Side-chain changes in a minibinder for dihydrofolate reductase

The starting design is a helical minibinder of 77 residues, modelled against a flank of dihydrofolate reductase from Gammaproteobacteria. All structures here are computed, as is every judgement of whether a change strengthens, weakens or preserves binding; nothing is measured.

Target sequence: MSVSLIAALDHDHAIGKGGQMPWHLPDDLRHFKALTLGKVVLMGYRTALSIGRALPGRQNLVLSRRHDAPFPGQETVRSLEEALAIADGRALMVIGGGEVYRLALPLARRLFLTWVDRRVEAADTFFPRVRFSEWVEVSRVHHPADAKHACAFDFVEYVRE

Starting design: MPKKPFNREKLREQLDILEALSRSGRLTRDNMNAAEPIFDRAGVDPAVFRKIFMYFELFTPEDYLAYLEETREKLGA

This is the structural model for those sequences.
């Protein structure tokens, strides 16, 4: 069993504002694609609506009490337990939003966090509080701001002790 | 509130260019990045361009083209 959370967040742990990604970081999108392609992804209903389509090359699970997922190619699950059963030993990648991260965090064995070097004003969606004493940082890659990235960020991987 | 007025014609022209590049297999990360300031000058909410870029990076060309059409409909371009 392998539950991983993948998120980009600022230093106040903000992950969203008004249902939208608050930054434009092309290399983080590429990083996200590389980590999720070929895997099972789990998201909340609002996140599924915001994305607007099933992510190709990934098995798309939407955590919801609704009968149907918002878009073709997505599948509704009613619990984390159901999502894990469908994953059947494959990595389950939790991609948001804040509520689904919070529900999945107790079961997570790995975190892929992109720490964005900015502060989102009036953010309304946050990554849950993490007791980092329970986690070991196993990788950190710094990416400076550049012509295509307005702020610097770090790709950081954590594993639960 | 954006400082630049919305320019529907400029947006339509840029969407036409991106569509043509995509249909011809010539859409690249560089031409996507080059589109950003044009969307900005057209007075378009930055979130619109960010989502178009997400479709370019994470989705198929067919999904990208469909999303461009949704954007035209939403913004009247």
């Amino acid at each position: 069993m392998s539950v991983s959370l993948i998120a980009a967040l600022d230093h106040d742990h903000a992950i969203g504002k008004g249902g939208q990604m608050p930054w434009h970081l092309p290399d983080d999108l590429r990083h996200f694609k590389a980590l999720t392609l070929g895997k099972v992804v789990l998201m909340g209903y609002r996140t599924a609506l915001s994305i607007g389509r099933a992510l190709p090359g990934r098995q798309n699970l939407v955590l919801s009490r609704r009968h149907d997922a918002p878009f073709p190619g997505q599948e509704t699950v009613r619990s984390l337990e159901e999502a894990l059963a469908i994953a059947d030993g494959r990595a389950l990648m939790v991609i948001g939003g804040g509520e689904v991260y919070r529900l999945a965090l107790p079961l997570a064995r790995r975190l892929f966090l992109t720490w964005v070097d900015r502060r989102v004003e009036a953010a309304d969606t946050f990554f849950p509080r993490v007791r980092f004493s329970e986690w070991v940082e196993v990788s950190r890659v710094h990416h400076p701001a550049d012509a295509k990235h307005a702020c610097a960020f770090d790709f950081v991987e954590y594993v639960r002790e | 509130m954006p400082k630049k007025p919305f320019n529907r014609e400029k947006l339509r022209e840029q969407l036409d260019i991106l569509e043509a590049l995509s249909r011809s297999g010539r859409l690249t990360r560089d031409n996507m990045n080059a589109a950003e300031p044009i969307f900005d000058r057209a007075g378009v909410d930055p979130a619109v361009f960010r989502k178009i870029f997400m479709y370019f990076e994470l989705f198929t060309p067919e999904d990208y083209l469909a999303y461009l059409e949704e954007t035209r409909e939403k913004l009247g371009a």

The binder's third helix and the following loop lie across a largely nonpolar target surface that includes P26, L29, F32, I51, L55 and P56. Its second helix approaches the target's D27, R30 and K148, and its fourth passes the target's R53. Each mutant is made from, and compared with, the best design so far, called the parent sequence.

1. R50E/L58V changes binder R50, which hydrogen-bonds to the backbone of target M21 and rests against W23 and H24, and binder L58, which contacts target L29, F32, K33 and L55. In terms of predicted binding, the mutant is a long step backward from the parent sequence. Among target residues, the glutamate reaches only H24, and the valine gives up K33 and L55. Binder Y55 and E57 also lose hydrogen bonds. Both shorter side chains probably cover the surface less well, though their effects cannot be separated here.

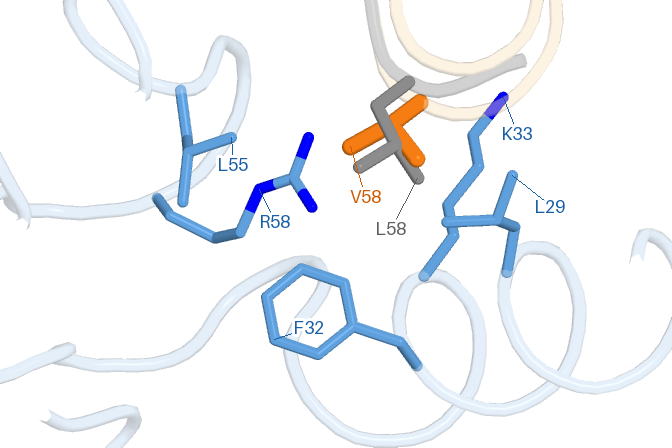
L58V beside target L29, F32, K33, L55 and R58, with the old side chain gray, the new one orange and target residues blue. Each close-up shows one of several predicted models, with close polar atoms joined by dashes; the text goes by what most predictions agree on, which may be fewer bonds.

2. A47T replaces a binder alanine that touches target Q20. The computed call is no difference, and the parent sequence stays. Threonine keeps the contact, suggesting room for a slightly larger residue. Binder R50 loses its hydrogen bond to target M21, so that bond alone may count for little.

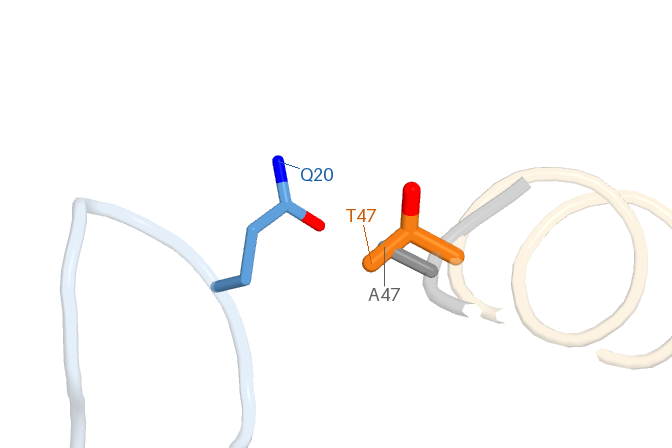
A47T beside target Q20.

3. L58R alters the binder leucine seated among target L29, F32, K33 and L55. The mutant is predicted to lose much of its affinity. It cannot be placed reliably on the target, so its contacts are unknown. A long, charged side chain plausibly suits this hydrophobic pocket poorly, particularly with the target's positive K33 and R58 nearby.

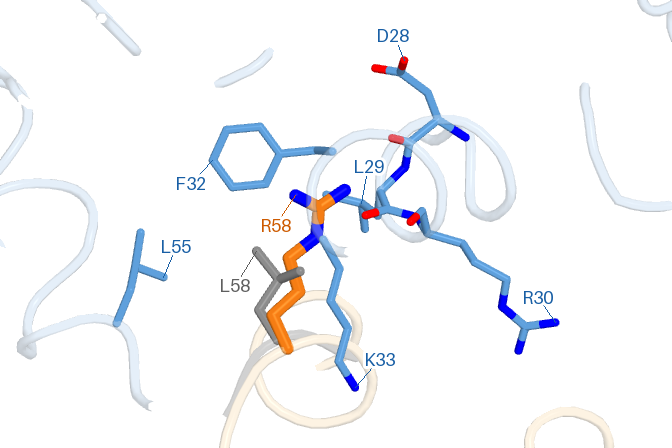
L58R laid onto the parent's pose, with target D28, L29, R30, F32, K33 and L55.

4. E70W exchanges a glutamate in the binder's fourth helix that forms a salt bridge with target R53. The change appears highly detrimental to predicted binding. No dependable arrangement of the complex emerges. Tryptophan cannot supply the negative charge that pairs with arginine, and its bulk may add to the cost.

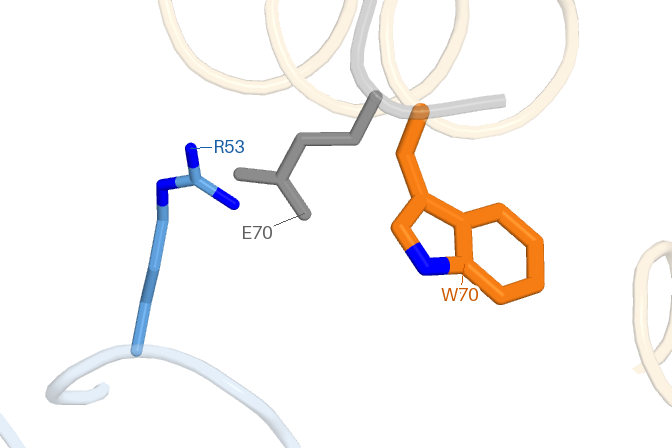
E70W laid onto the parent's pose, with target R53.

5. R50Q/K51T changes binder R50, which lies along target M21, W23 and H24, and binder K51, which hydrogen-bonds to the backbone of target S50. The modelled complex seems more loosely bound. Glutamine retains only target H24, and threonine makes no lasting contact. Binder A47 also parts from target Q20, and binder M54 and F59 from target I51. The long, basic side chains may together hold this end of the helix against the target.

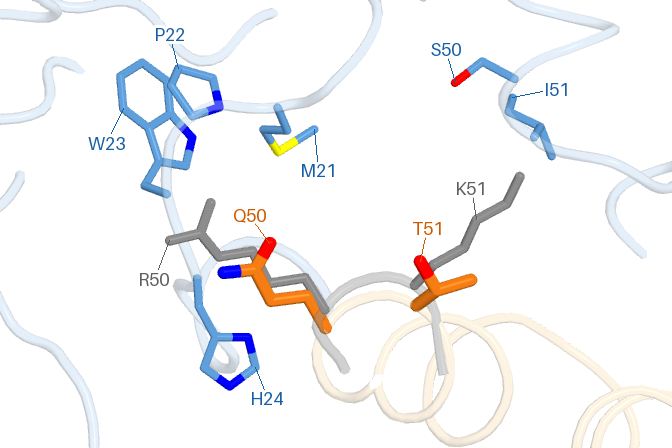
R50Q/K51T with target M21, P22, W23, H24, S50 and I51.

6. F53L replaces the binder phenylalanine lying against target H24, P26 and L29. For predicted binding, this is a step backward from the parent sequence. Leucine touches the same residues, and binder F49 even gains a contact with target H24, so the contacts do not explain the loss. A flat aromatic ring may fit against histidine and proline better than a branched chain does.

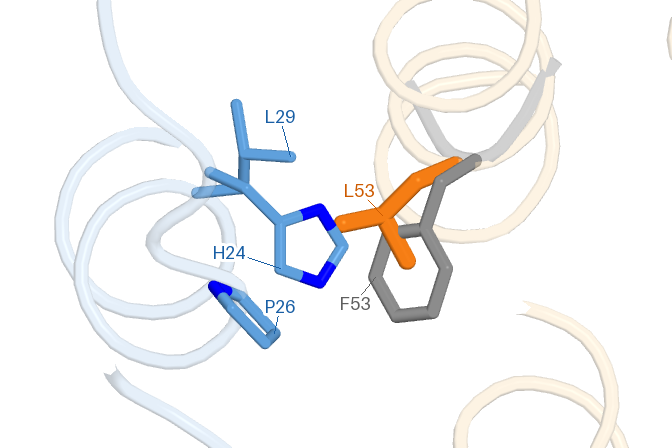
F53L with target H24, P26 and L29.

7. N33W/F59V alters binder N33, which touches target K148, and binder F59, which lies among target I51, R53, L55 and P56. The computed verdict is much worse. The mutant's position on the target is uncertain. Valine may leave a gap where the ring sat, or tryptophan may crowd the second helix's contact; neither change is tested alone.

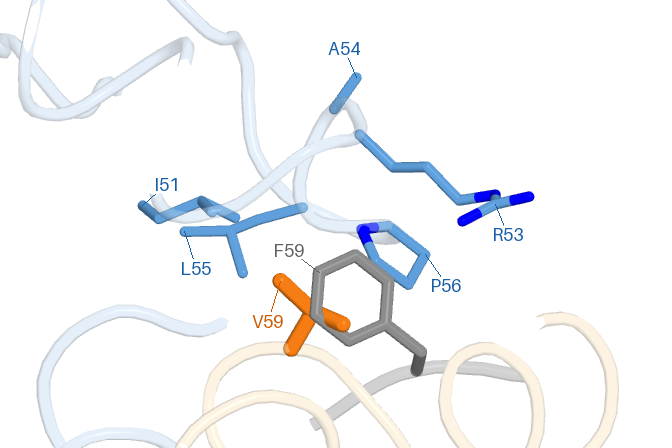
F59V laid onto the parent's pose, with target I51, R53, A54, L55 and P56.

8. R50K/E57D changes binder R50, next to target M21, W23 and H24, and binder E57, which contacts target L29 and forms a salt bridge with target R30. The mutant is expected to lose affinity sharply, and modelling yields no trustworthy complex. Both charges are conserved, which suggests that reach or shape matters at one or both sites. Aspartate is shorter than glutamate, and lysine lacks arginine's flat guanidinium group.

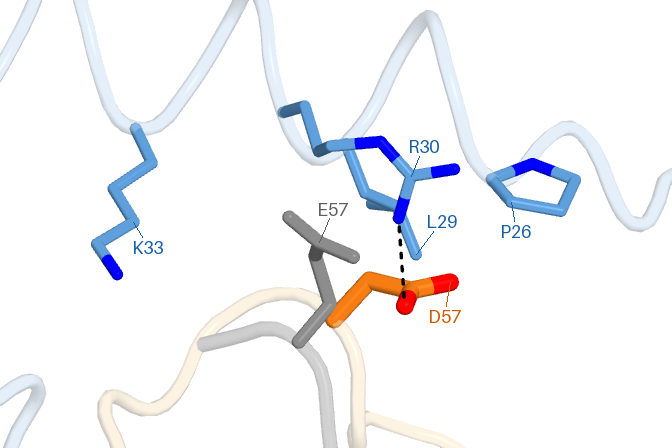
E57D with target P26, L29, R30 and K33.

9. L58E/Y67N replaces the binder leucine bordered by target L29, F32, K33 and L55, and a binder tyrosine that only grazes target R53. The pair appears severely harmful to predicted binding, and the binder finds no well-defined placement. Burying a carboxylate in the leucine's pocket is a likely cause, consistent with L58R, although losing the tyrosine could also disturb the binder's own fold.

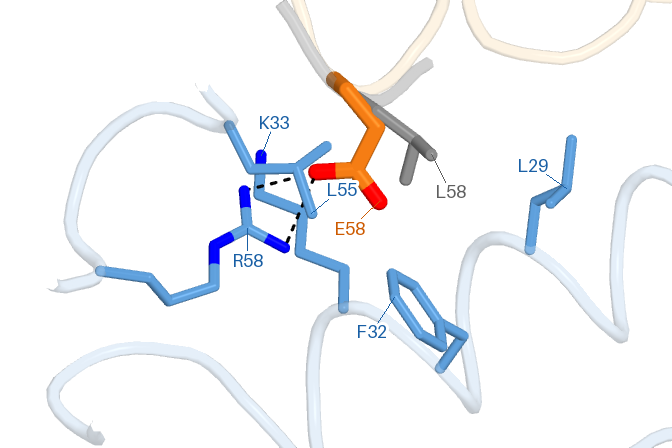
L58E with target L29, F32, K33, L55 and R58.

10. F53Y adds a hydroxyl to the binder ring that meets target H24, P26 and L29. The modelled complex seems more tightly bound, and this mutant becomes the parent sequence. Tyrosine keeps the same neighbours, while target H24 gains a hydrogen bond from binder N33 and a contact with binder F49. The F49 contact also arose with F53L, so it cannot by itself explain the gain. The site may prefer an aromatic ring with a polar tip.

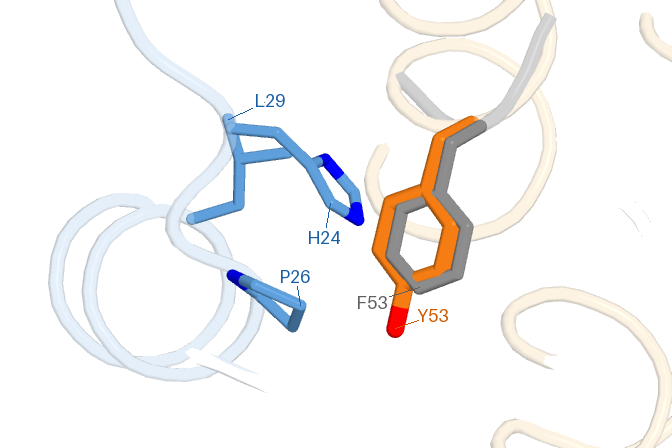
F53Y with target H24, P26 and L29.

11. F59Y/E70R changes binder F59, set among target I51, R53, L55 and P56, and binder E70, the salt-bridge partner of target R53. In predicted binding, the mutant falls behind the parent sequence, which now carries Y53. The tyrosine at 59 hydrogen-bonds to the backbone of target R53 and touches A54, but leaves I51. The new arginine puts a positive charge near target R53, which loses its hydrogen bond with binder Y55. Repulsion is a plausible cause, but the effect of F59Y itself is unresolved.

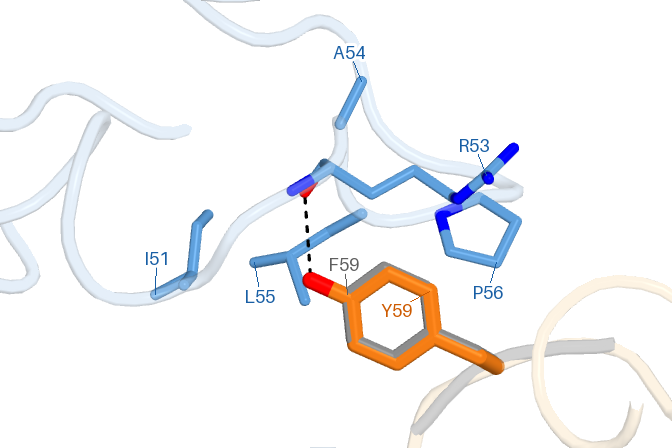
F59Y with target I51, R53, A54, L55 and P56.

12. E70I substitutes a nonpolar residue for the binder glutamate paired with target R53. The computed call is worse. Isoleucine makes no persistent contact with the target, binder Y55 again loses its hydrogen bond to target R53, and binder N33 and F49 disengage from target H24. Every replacement tried at 70 removes the negative charge, and the salt bridge may help position the target arginine for its other partners.

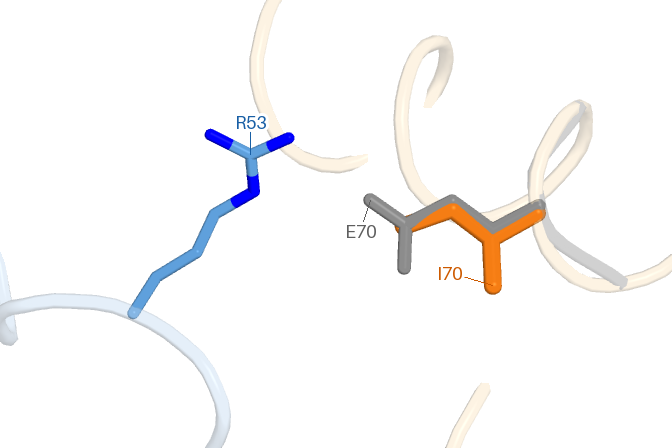
E70I with target R53.

13. Y55L/E57A replaces binder Y55, which hydrogen-bonds to target R53 and the backbone of target I51, and binder E57, which contacts target L29 and pairs with target R30. The mutant is predicted to lose a great deal of affinity, and its binding geometry cannot be established. Neither new side chain can form hydrogen bonds or salt bridges, which probably matters, though the share of each change is unknown.

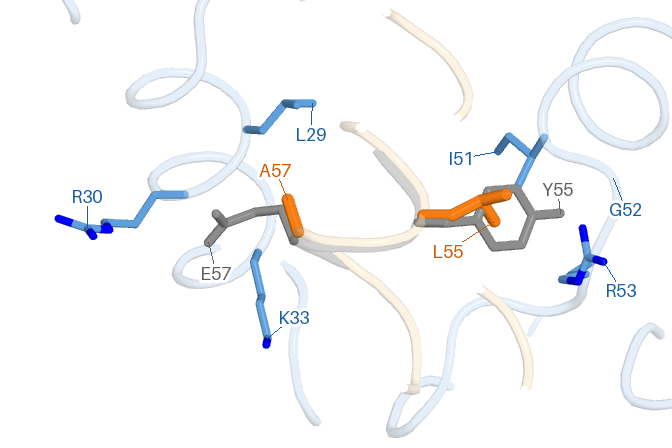
Y55L/E57A with target L29, R30, K33, I51, G52 and R53.

14. R29E/N33S alters binder R29, which pairs with target D27 but sits near the like-charged target R30, and binder N33, which hydrogen-bonds to target H24 and touches K148. The pair appears beneficial to predicted binding and is carried forward with Y53 as the parent sequence. The glutamate forms salt bridges with target R30 and K148, at the price of lying near target D27. Serine keeps the K148 contact without the H24 bond, and binder E57 gains a salt bridge with target K33. A better match to this mostly positive patch is a reasonable explanation, but neither change is isolated.

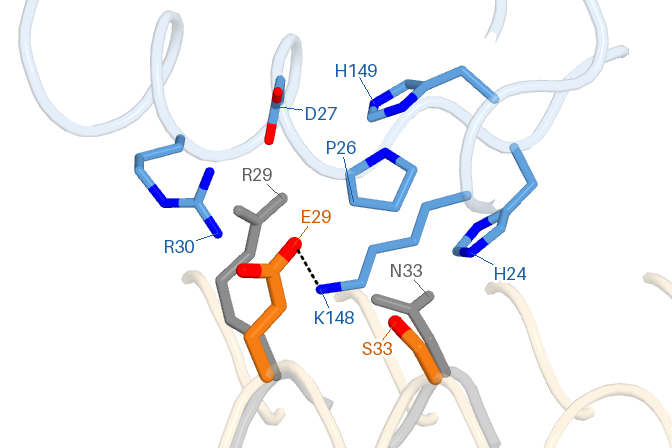
R29E/N33S with target H24, P26, D27, R30, K148 and H149.

15. E57L replaces the binder glutamate that contacts target L29 and now bridges to target R30 and K33. The modelled complex seems less tightly bound. Leucine touches target P26 and L29 and keeps the backbone hydrogen bond to K33, but the salt bridges are gone. Binder Y53 also loses target L29, and binder A47 loses target Q20. Nonpolar contact apparently cannot make up for charge pairing here.

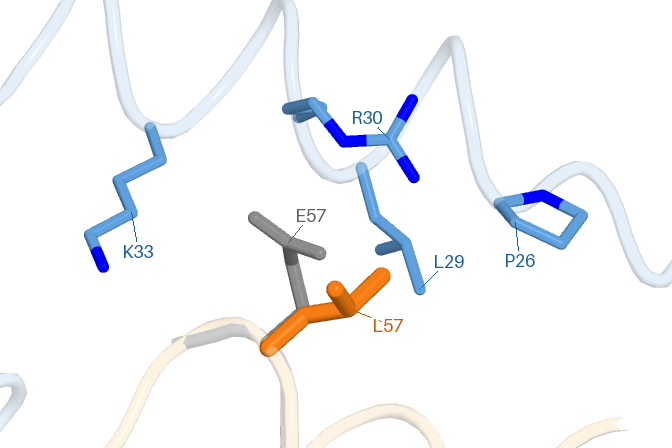
E57L with target P26, L29, R30 and K33.

16. R50E reverses the charge of the binder arginine that hydrogen-bonds to the backbone of target M21 and lies against W23 and H24. In terms of predicted binding, it is a setback relative to the parent sequence. Glutamate touches and hydrogen-bonds to target H24 but loses M21 and W23. Since the M21 bond disappeared without penalty in A47T, arginine's broader contact, including W23, may be the more important feature.

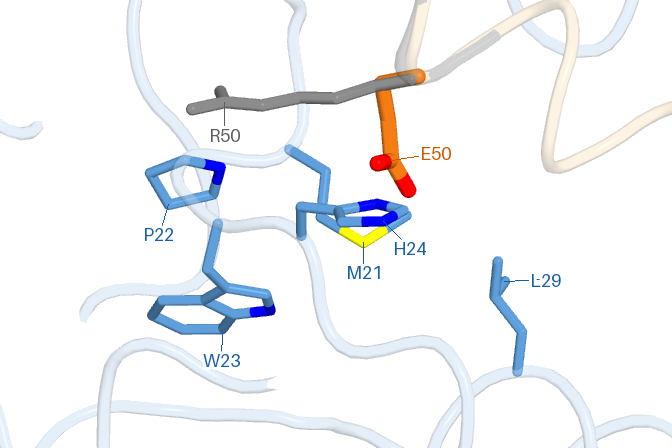
R50E with target M21, P22, W23, H24 and L29.

The best design overall is the mutant from paragraph 14, carrying R29E/N33S/F53Y. Its interface is modelled with confidence, and it is predicted to bind better than the starting design.

Final design: MPKKPFNREKLREQLDILEALSRSGRLTEDNMSAAEPIFDRAGVDPAVFRKIYMYFELFTPEDYLAYLEETREKLGA

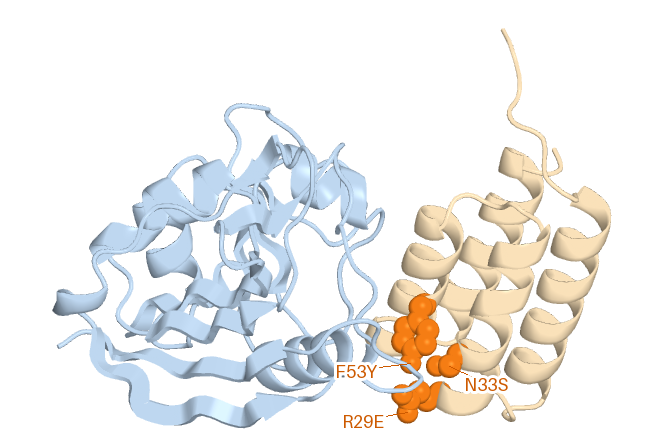
The whole final complex, with the target pale blue, the binder pale orange and side chains that differ from the start as orange spheres.

For this target, the predictions favor a hydrophobic centre with matched charges around it. Binder position 58 is best served by leucine, against target L29, F32 and L55, and position 53 by an aromatic ring, preferably tyrosine, against target H24, P26 and L29. Around them, the predictions favor arginine at binder 50, along target W23 and H24, glutamate at binder 57, facing target R30 and K33, and glutamate at binder 70, facing target R53. Binder E29 with S33 is favored as a pair near target K148. Binder K51, Y55 and F59 seem worth keeping, although each is changed only alongside another residue, while position 47 accepts alanine or threonine. The predictions argue against placing charge in the leucine pocket, removing the acids at 57 and 70, and shortening the side chains that reach across the interface.